A phenylalanine on a strand, with a proline beside it, marked this site on a bacterial RelE/ParE family toxin from a type II toxin-antitoxin system. The binder facing it was a nanobody. Nobody measured binding here: every structure and outcome came from a prediction model.

Target sequence: MGTAQSQKYLLELRRIIRLLADTPSLGKFRADIGLDILSFPYVSHVIYYVVHEQQLVVFGVLHKRMMPLNHLAEREVI

Starting nanobody: QVQLQESGGGLVQAGGSLRLSCAASGNTFDTDLMGWYRQAPGKEREFVAAIYDDGTPTYADSVKGRFTISRDNAKNTVYLQMNSLKPEDTAVYYCASIQYLYWGQGTQVTVSS

A model of the two together, with the target as the first chain:
Amino acid sequence: MGTAQSQKYLLELRRIIRLLADTPSLGKFRADIGLDILSFPYVSHVIYYVVHEQQLVVFGVLHKRMMPLNHLAEREVI
Amino acid sequence: QVQLQESGGGLVQAGGSLRLSCAASGNTFDTDLMGWYRQAPGKEREFVAAIYDDGTPTYADSVKGRFTISRDNAKNTVYLQMNSLKPEDTAVYYCASIQYLYWGQGTQVTVSS
């Protein structure tokens, strides 16, 4: 894994998270995971977040092939 | 690299309609979330509408009921039908491939009172 590729991915992810913070309704609600939980697909991953007190809280970024309930219980909130 | 070309902008009187088009070319993406943002003079760019490849749309509150987004996946083209236009809708409208952060160059919409 090259450092330039990792830096590009993180910069783009940061830009996507900013976009979601500005417009949370871009994501799809995931009632199967929990109340008010939203997901947004990005490349091969899915960003999971909620809006709390007018702030975007990302609590998971999982590969699109992962089952969210199994993996989100094991992950820290970002 | 994806190229996004907007068209259909122009000058229209309040209450009128315009239809914007955005053609995607180059490395086109099958599952893109496509959409429209706009930027009025002296203001920040704001979200207008988006549509998933399955046709699921979402809209900013300010345009709900007046604007309709649609897409033709066979042509890699997204449309924004803008009805009941108001002077507040005056802006440069940008087509976006939102998941991949690609942006068009914009098309001007001017709504006169």
């Amino acid at each position: 894994m090259g450092t330039a590729q990792s830096q590009k991915y993180l910069l783009e992810l940061r830009r996507i998270i900013r976009l979601l913070a500005d417009t949370p309704s871009l994501g799809k609600f995931r009632a199967d995971i929990g109340l008010d939980i939203l997901s947004f697909p990005y490349v091969s991953h899915v960003i999971y977040y909620v809006v709390h007190e007018q702030q975007l809280v990302v609590f998971g970024v999982l590969h699109k092939r992962m089952m969210p309930l199994n993996h989100l219980a094991e992950r820290e909130v970002i | 690299q994806v190229q996004l070309q907007e068209s259909g902008g122009g000058l229209v009187q309040a209450g009128g309609s315009l239809r914007l088009s955005c053609a995607a070319s180059g490395n086109t993406f099958d599952t893109d979330l496509m959409g429209w943002y706009r930027q009025a003079p002296g203001k920040e760019r704001e979200f207008v509408a988006a549509i998933y490849d399955d046709g699921t749309p979402t809209y900013a509150d300010s345009v709900k009921g007046r604007f309709t987004i649609s897409r033709d996946n066979a042509k890699n083209t997204v449309y924004l039908q803008m009805n009941s236009l108001k002077p507040e809708d005056t802006a440069v409208y940008y087509c976006a491939s939102i998941q991949y952060l690609y942006w068009g160059q914009g098309t001007q919409v001017t709504v006169s009172s």

Numbering runs sequentially along each chain, without an antibody scheme. Each trial was compared with the parent sequence, the best design up to that point.

The first trial made the replacements L33Y/Y52V. L33 in CDR1 rested on target F40, while Y52 in CDR2 lay against target K28 and hydrogen-bonded to the backbone of target L26. The pair was predicted to be harmful and was dropped. The nanobody could not be placed reliably, so there were no new contacts to interpret.

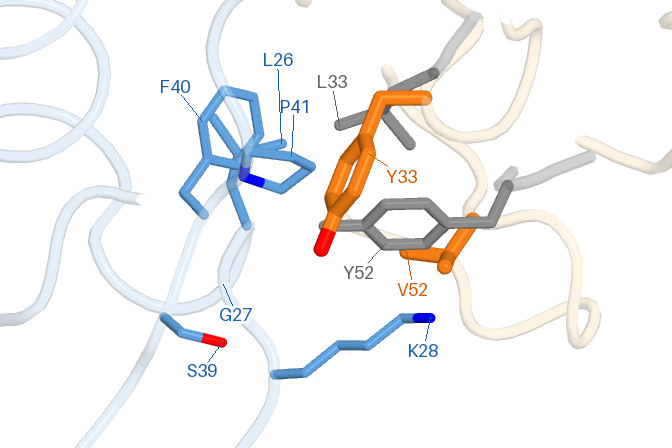
L33Y/Y52V near target L26, K28 and F40, with old side chains gray, new ones orange and target residues blue. Dashes in these pictures mark polar contacts in a single prediction; only those that persist from model to model count as bonds in the text.

D32E/T56D altered a CDR1 and a CDR2 residue, neither in steady contact with the target. This was predicted to be helpful and became the parent sequence. E32 grazed target P41, D56 grazed target K28, and binder T58 gained a hydrogen bond to the backbone of target S25. Negative charge near the lysine may have contributed, though neither replacement was tested alone.

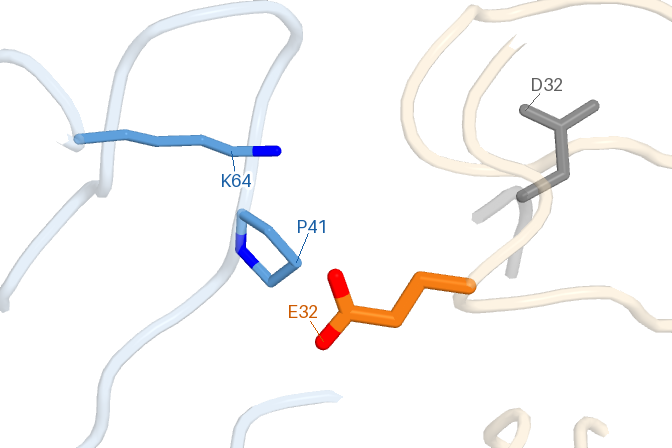
D32E beside target P41 and K64.

Next came E32T/L101D. E32 had only brushed target P41, whereas L101 in CDR3 lay across target E12, R15 and I16. Predicted to be helpful, both replacements were kept. T32 still brushed the proline, and D101 rested on R15 alone. Binder Q99 gained hydrogen bonds to target R15 and P41, and binder Y100 met target Y42. An acid may suit the arginine's surroundings, although no salt bridge appeared.

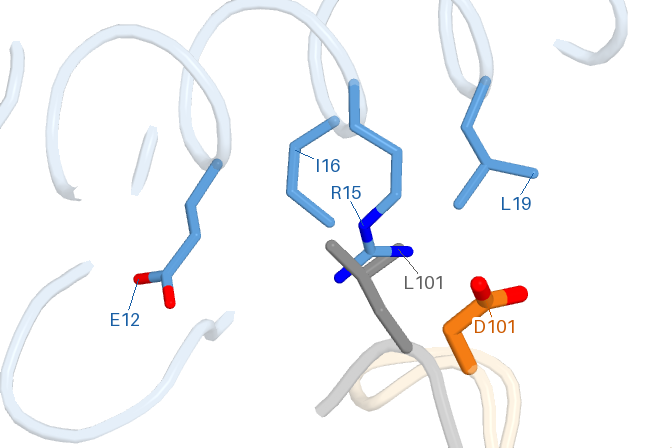
L101D with target E12, R15, I16 and L19.

Q99V/Y100M changed those CDR3 neighbours. Q99 touched target F40, bonded to the backbone of target P41, and used its own backbone to bond to target R15. Y100 touched target Y42 and bonded to the backbone of target V43. The change was predicted to be harmful and was discarded. V99 held on to R15 and F40 and reached Y42, but M100 only skimmed R15. Losing the bonds to P41 and V43 probably mattered.

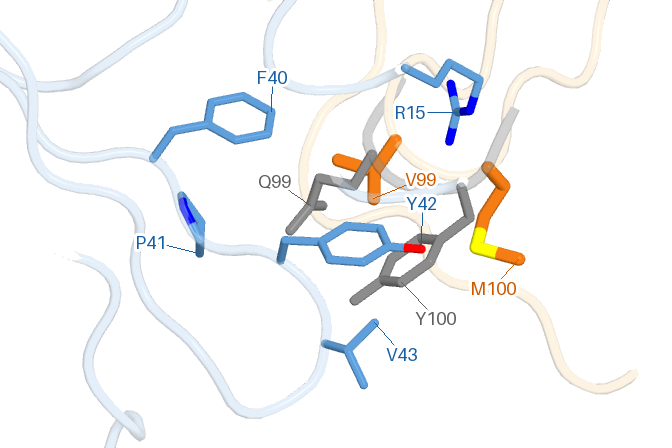
Q99V/Y100M among target R15, F40, P41, Y42 and V43.

In Y52F/D101E, the outgoing tyrosine bonded to target L26 and touched it along with K28 and P41, while the aspartate leaned on target R15. The trial was predicted to be very harmful, so the parent sequence stood. F52 contacted target K28, F40 and P41 but had no hydroxyl for the bond, and E101 barely reached target R15 and L19. Either loss could have been responsible.

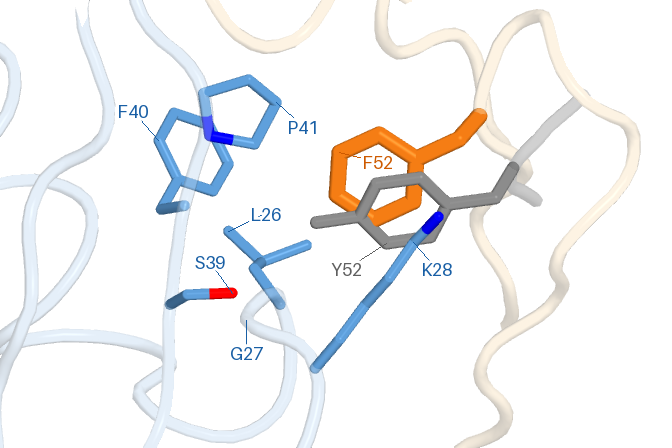
Y52F near target L26, K28, F40 and P41.

T32Y/Q99E replaced a threonine at the edge of target P41 and the glutamine contacting target R15, F40 and P41. It was rejected, being predicted to be strongly harmful. Y32 settled against F40 and P41, but E99 lost the bond to P41. A likely reason is that proline's backbone carbonyl needs a hydrogen bond donor, which glutamine has and charged glutamate lacks.

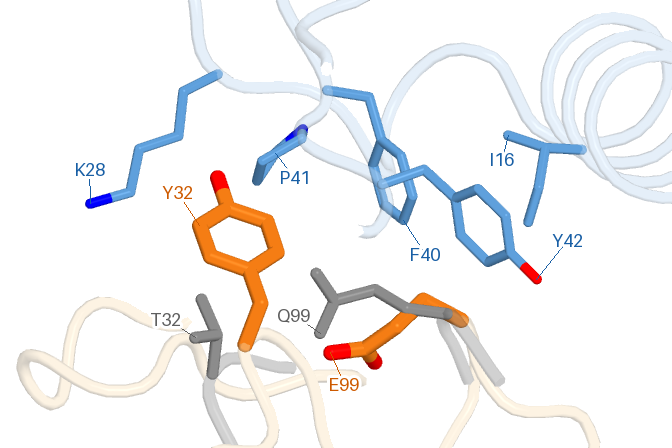
T32Y/Q99E around target F40, P41 and Y42.

T58L/D101I exchanged the CDR2 threonine bonded to target S25 and the aspartate against target R15. These replacements were predicted to be very harmful and were not retained. L58 touched target L26, and I101 touched target R15 and I16, but the S25 bond disappeared, as did binder Q99's bond to R15. Greasy contacts apparently could not make up for the polar ones.

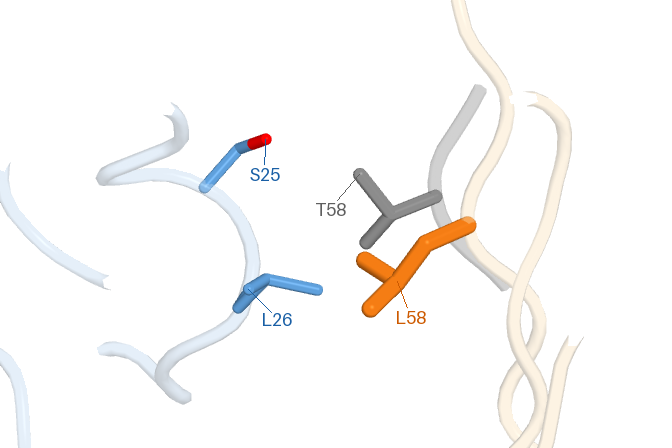
T58L beside target S25 and L26.

With L33G/D101F, the residues replaced were the leucine on target L26 and F40 and, again, the aspartate on target R15. The combination was predicted to be severely harmful and was set aside. No dependable binding arrangement emerged, so a cavity at binder position 33 or crowding at 101 remained guesses.

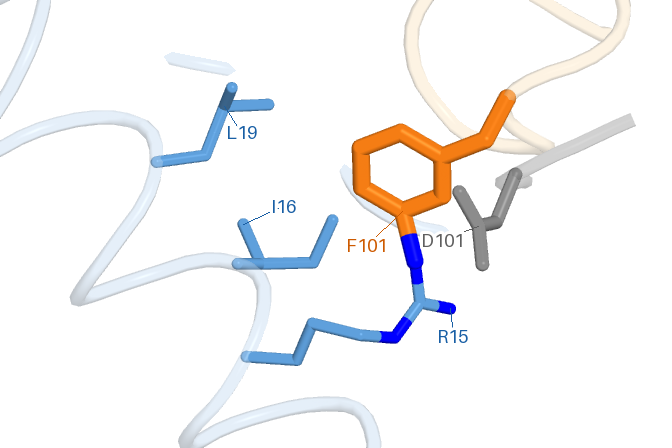
D101F with target R15, I16 and L19.

L33Y/Y52S revisited that leucine and the tyrosine spanning target L26, K28 and P41. It was predicted to be very harmful, leaving the parent sequence in place. Y33 contacted target F40 and P41, while S52 scarcely reached K28. Both positions, along with binder I98, lost contact with target L26, suggesting that this patch was left poorly covered.

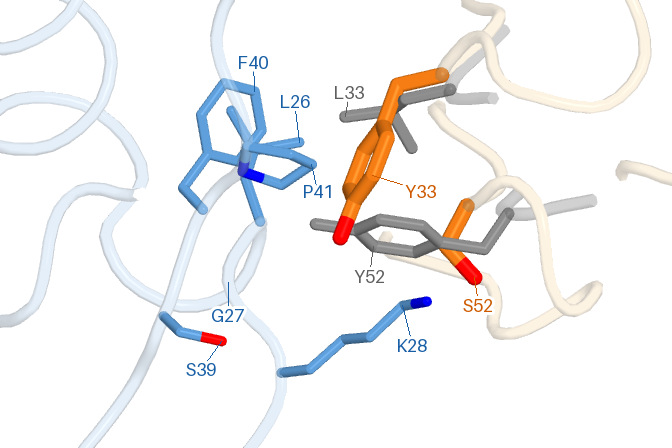
L33Y/Y52S near target L26, K28, F40 and P41.

D56N/Q99N put asparagines in place of the aspartate grazing target K28 and the glutamine bonded to target R15 and P41. Predicted to be highly harmful, it went no further. N56 made no steady contact. N99 touched target F40 and P41 but traded both bonds for one between its backbone and that of target V43. Binder D101 gained a salt bridge to R15, yet framework R45 also approached that positive charge. The shorter amide may have shifted the whole fit.

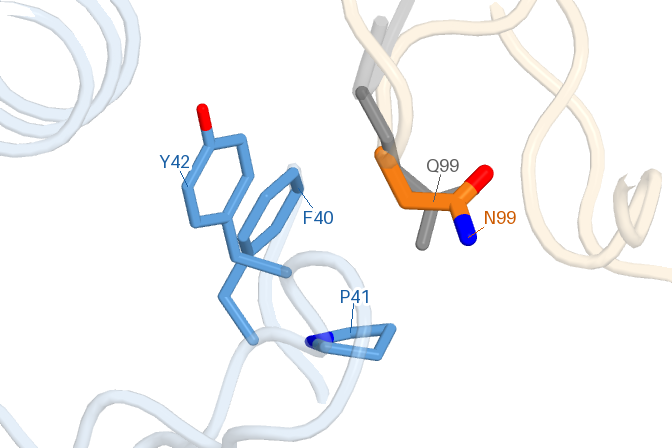
Q99N beside target F40, P41 and Y42.

T32E/T58R changed two threonines, one brushing target P41 and the other bonded to target S25. The pair was predicted to be helpful and was carried forward. E32 rested on P41, and R58 hydrogen-bonded to the backbone of target S25, L26 and G27. Arginine's long reach and multiple donors plausibly suited this run of carbonyls, though its effect was not isolated.

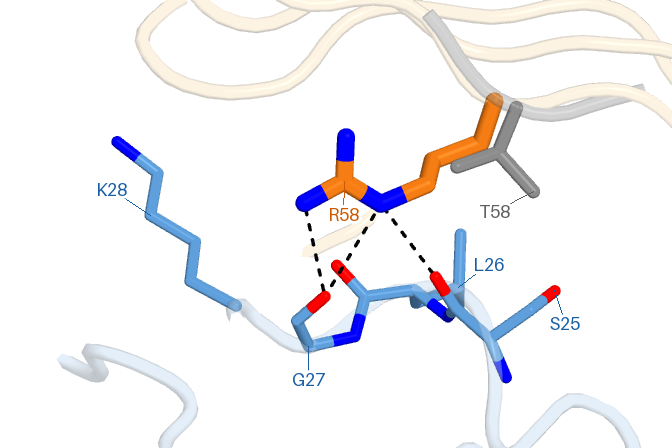
T58R along target S25, L26, G27 and K28.

Y52F/Q99P swapped the side chains bonded to the backbone of target L26 and P41, respectively. This trial was predicted to be very harmful and was abandoned. F52 still touched target K28 and P41, and P99 kept target R15 and F40, but both side-chain bonds vanished. Packing alone seemed insufficient, and proline may also have constrained CDR3.

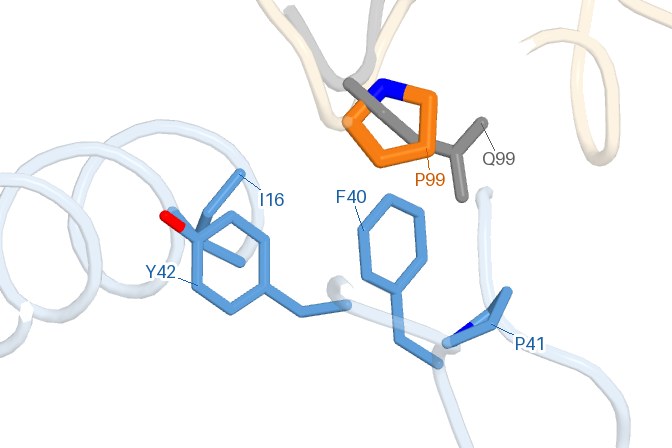
Q99P with target I16, F40, P41 and Y42.

A50S/R58L involved a CDR2 alanine just touching target L26 and the arginine bonded along target S25 to G27. It was predicted to be harmful, and the parent sequence stayed. S50 made the same light contact, while L58 lay against S25 and L26 without hydrogen bonds, which was the likelier cost.

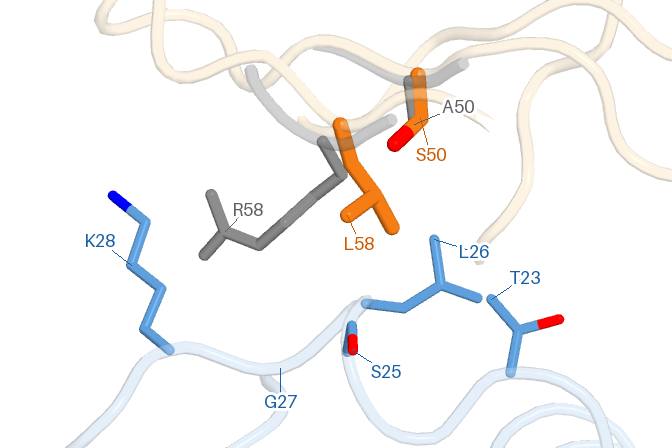
A50S/R58L near target T23, S25, L26 and G27.

E32D/D54E shortened the acid on target P41 and lengthened the CDR2 acid salt-bridged to target K28. The exchange was predicted to be harmless, with no real gain, and was not adopted. D32 touched the proline more lightly and E54 preserved the bridge, so charge may have mattered more than length.

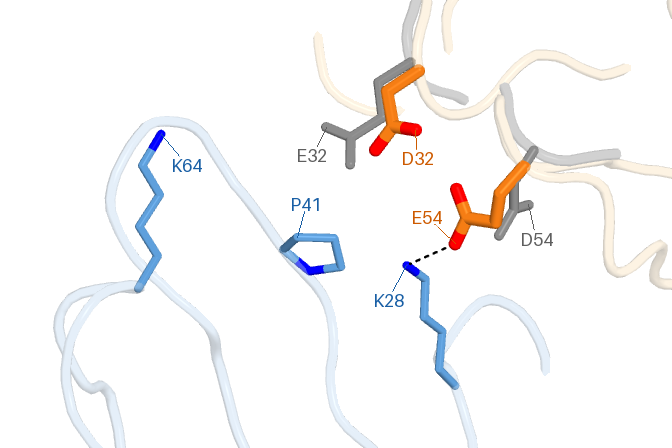
E32D/D54E with target K28, P41 and K64.

In CDR3, I98T/Y100I replaced residues resting on target L19 and Y42, respectively. The replacements were predicted to be strongly harmful and were left behind. T98 only skimmed target R15, I16, L19 and F40, and I100 grazed target R15 and V43. The smaller side chains probably filled this surface less well.

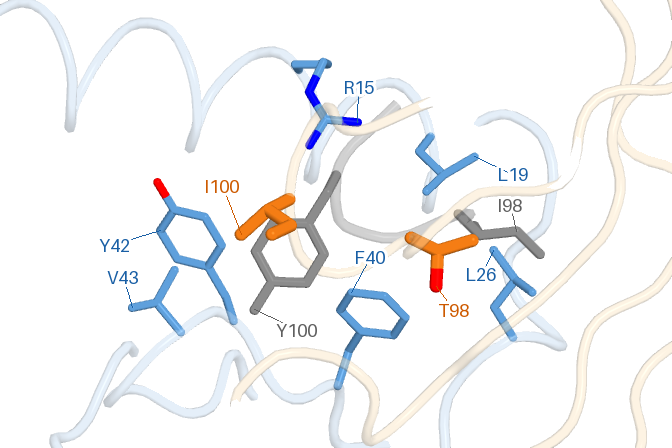
I98T/Y100I among target R15, L19, F40, Y42 and V43.

A50L/Y100E enlarged the alanine beside target L26 and put an acid in place of the tyrosine on target Y42. It was predicted to be very harmful and was not kept. L50 contacted target L26 and F40, and binder E32 and D56 gained salt bridges to target K64 and K28. However, E100 had no steady partner, and binder F47, I98 and Q99 each lost packing, which seemingly outweighed those gains.

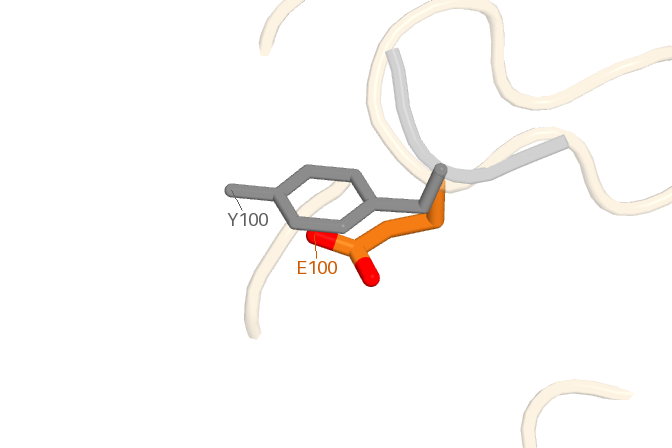
Y100E, with the old binder laid onto the new pose and no target residue close enough to draw.

The best design overall carried D32E/T56D/T58R/L101D. It was predicted to be far better than the start, with moderate confidence in its modelled interface.

Final nanobody: QVQLQESGGGLVQAGGSLRLSCAASGNTFDTELMGWYRQAPGKEREFVAAIYDDGDPRYADSVKGRFTISRDNAKNTVYLQMNSLKPEDTAVYYCASIQYDYWGQGTQVTVSS

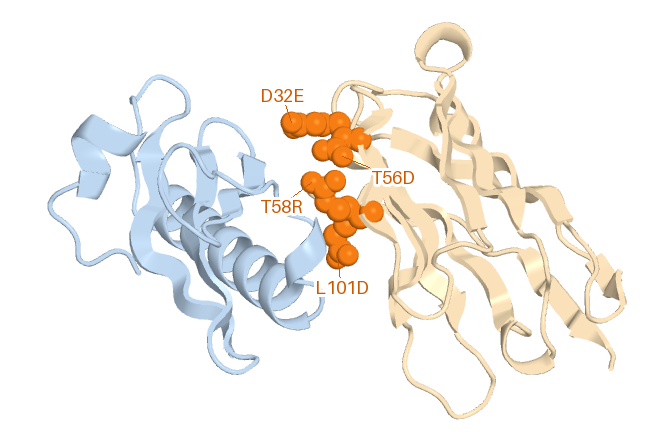
The whole final complex, with the target pale blue, the binder pale orange and side chains that differ from the start as orange spheres.

Against this target, the predictions favored hydrogen bond donors that reached exposed backbone: binder R58 along target S25 to G27, Y52 at target L26 and Q99 at target P41. Around them sat hydrophobic or aromatic side chains, with binder L33 on target F40, framework F47 on target T23 and L26, I98 on target L19 and Y100 on target Y42. The favored designs also placed acids at binder positions 54 and 56 near target K28, and a short aspartate at 101 against target R15. Binder position 32 tolerated glutamate, aspartate or threonine.

Because replacements came in pairs, individual blame remained uncertain. Still, the predictions favored keeping alanine at binder position 50 and leucine at 33, and they argued against removing the donors at 52, 58 or 99, shortening the glutamine, shrinking 98 or 100, or putting anything larger than aspartate at 101.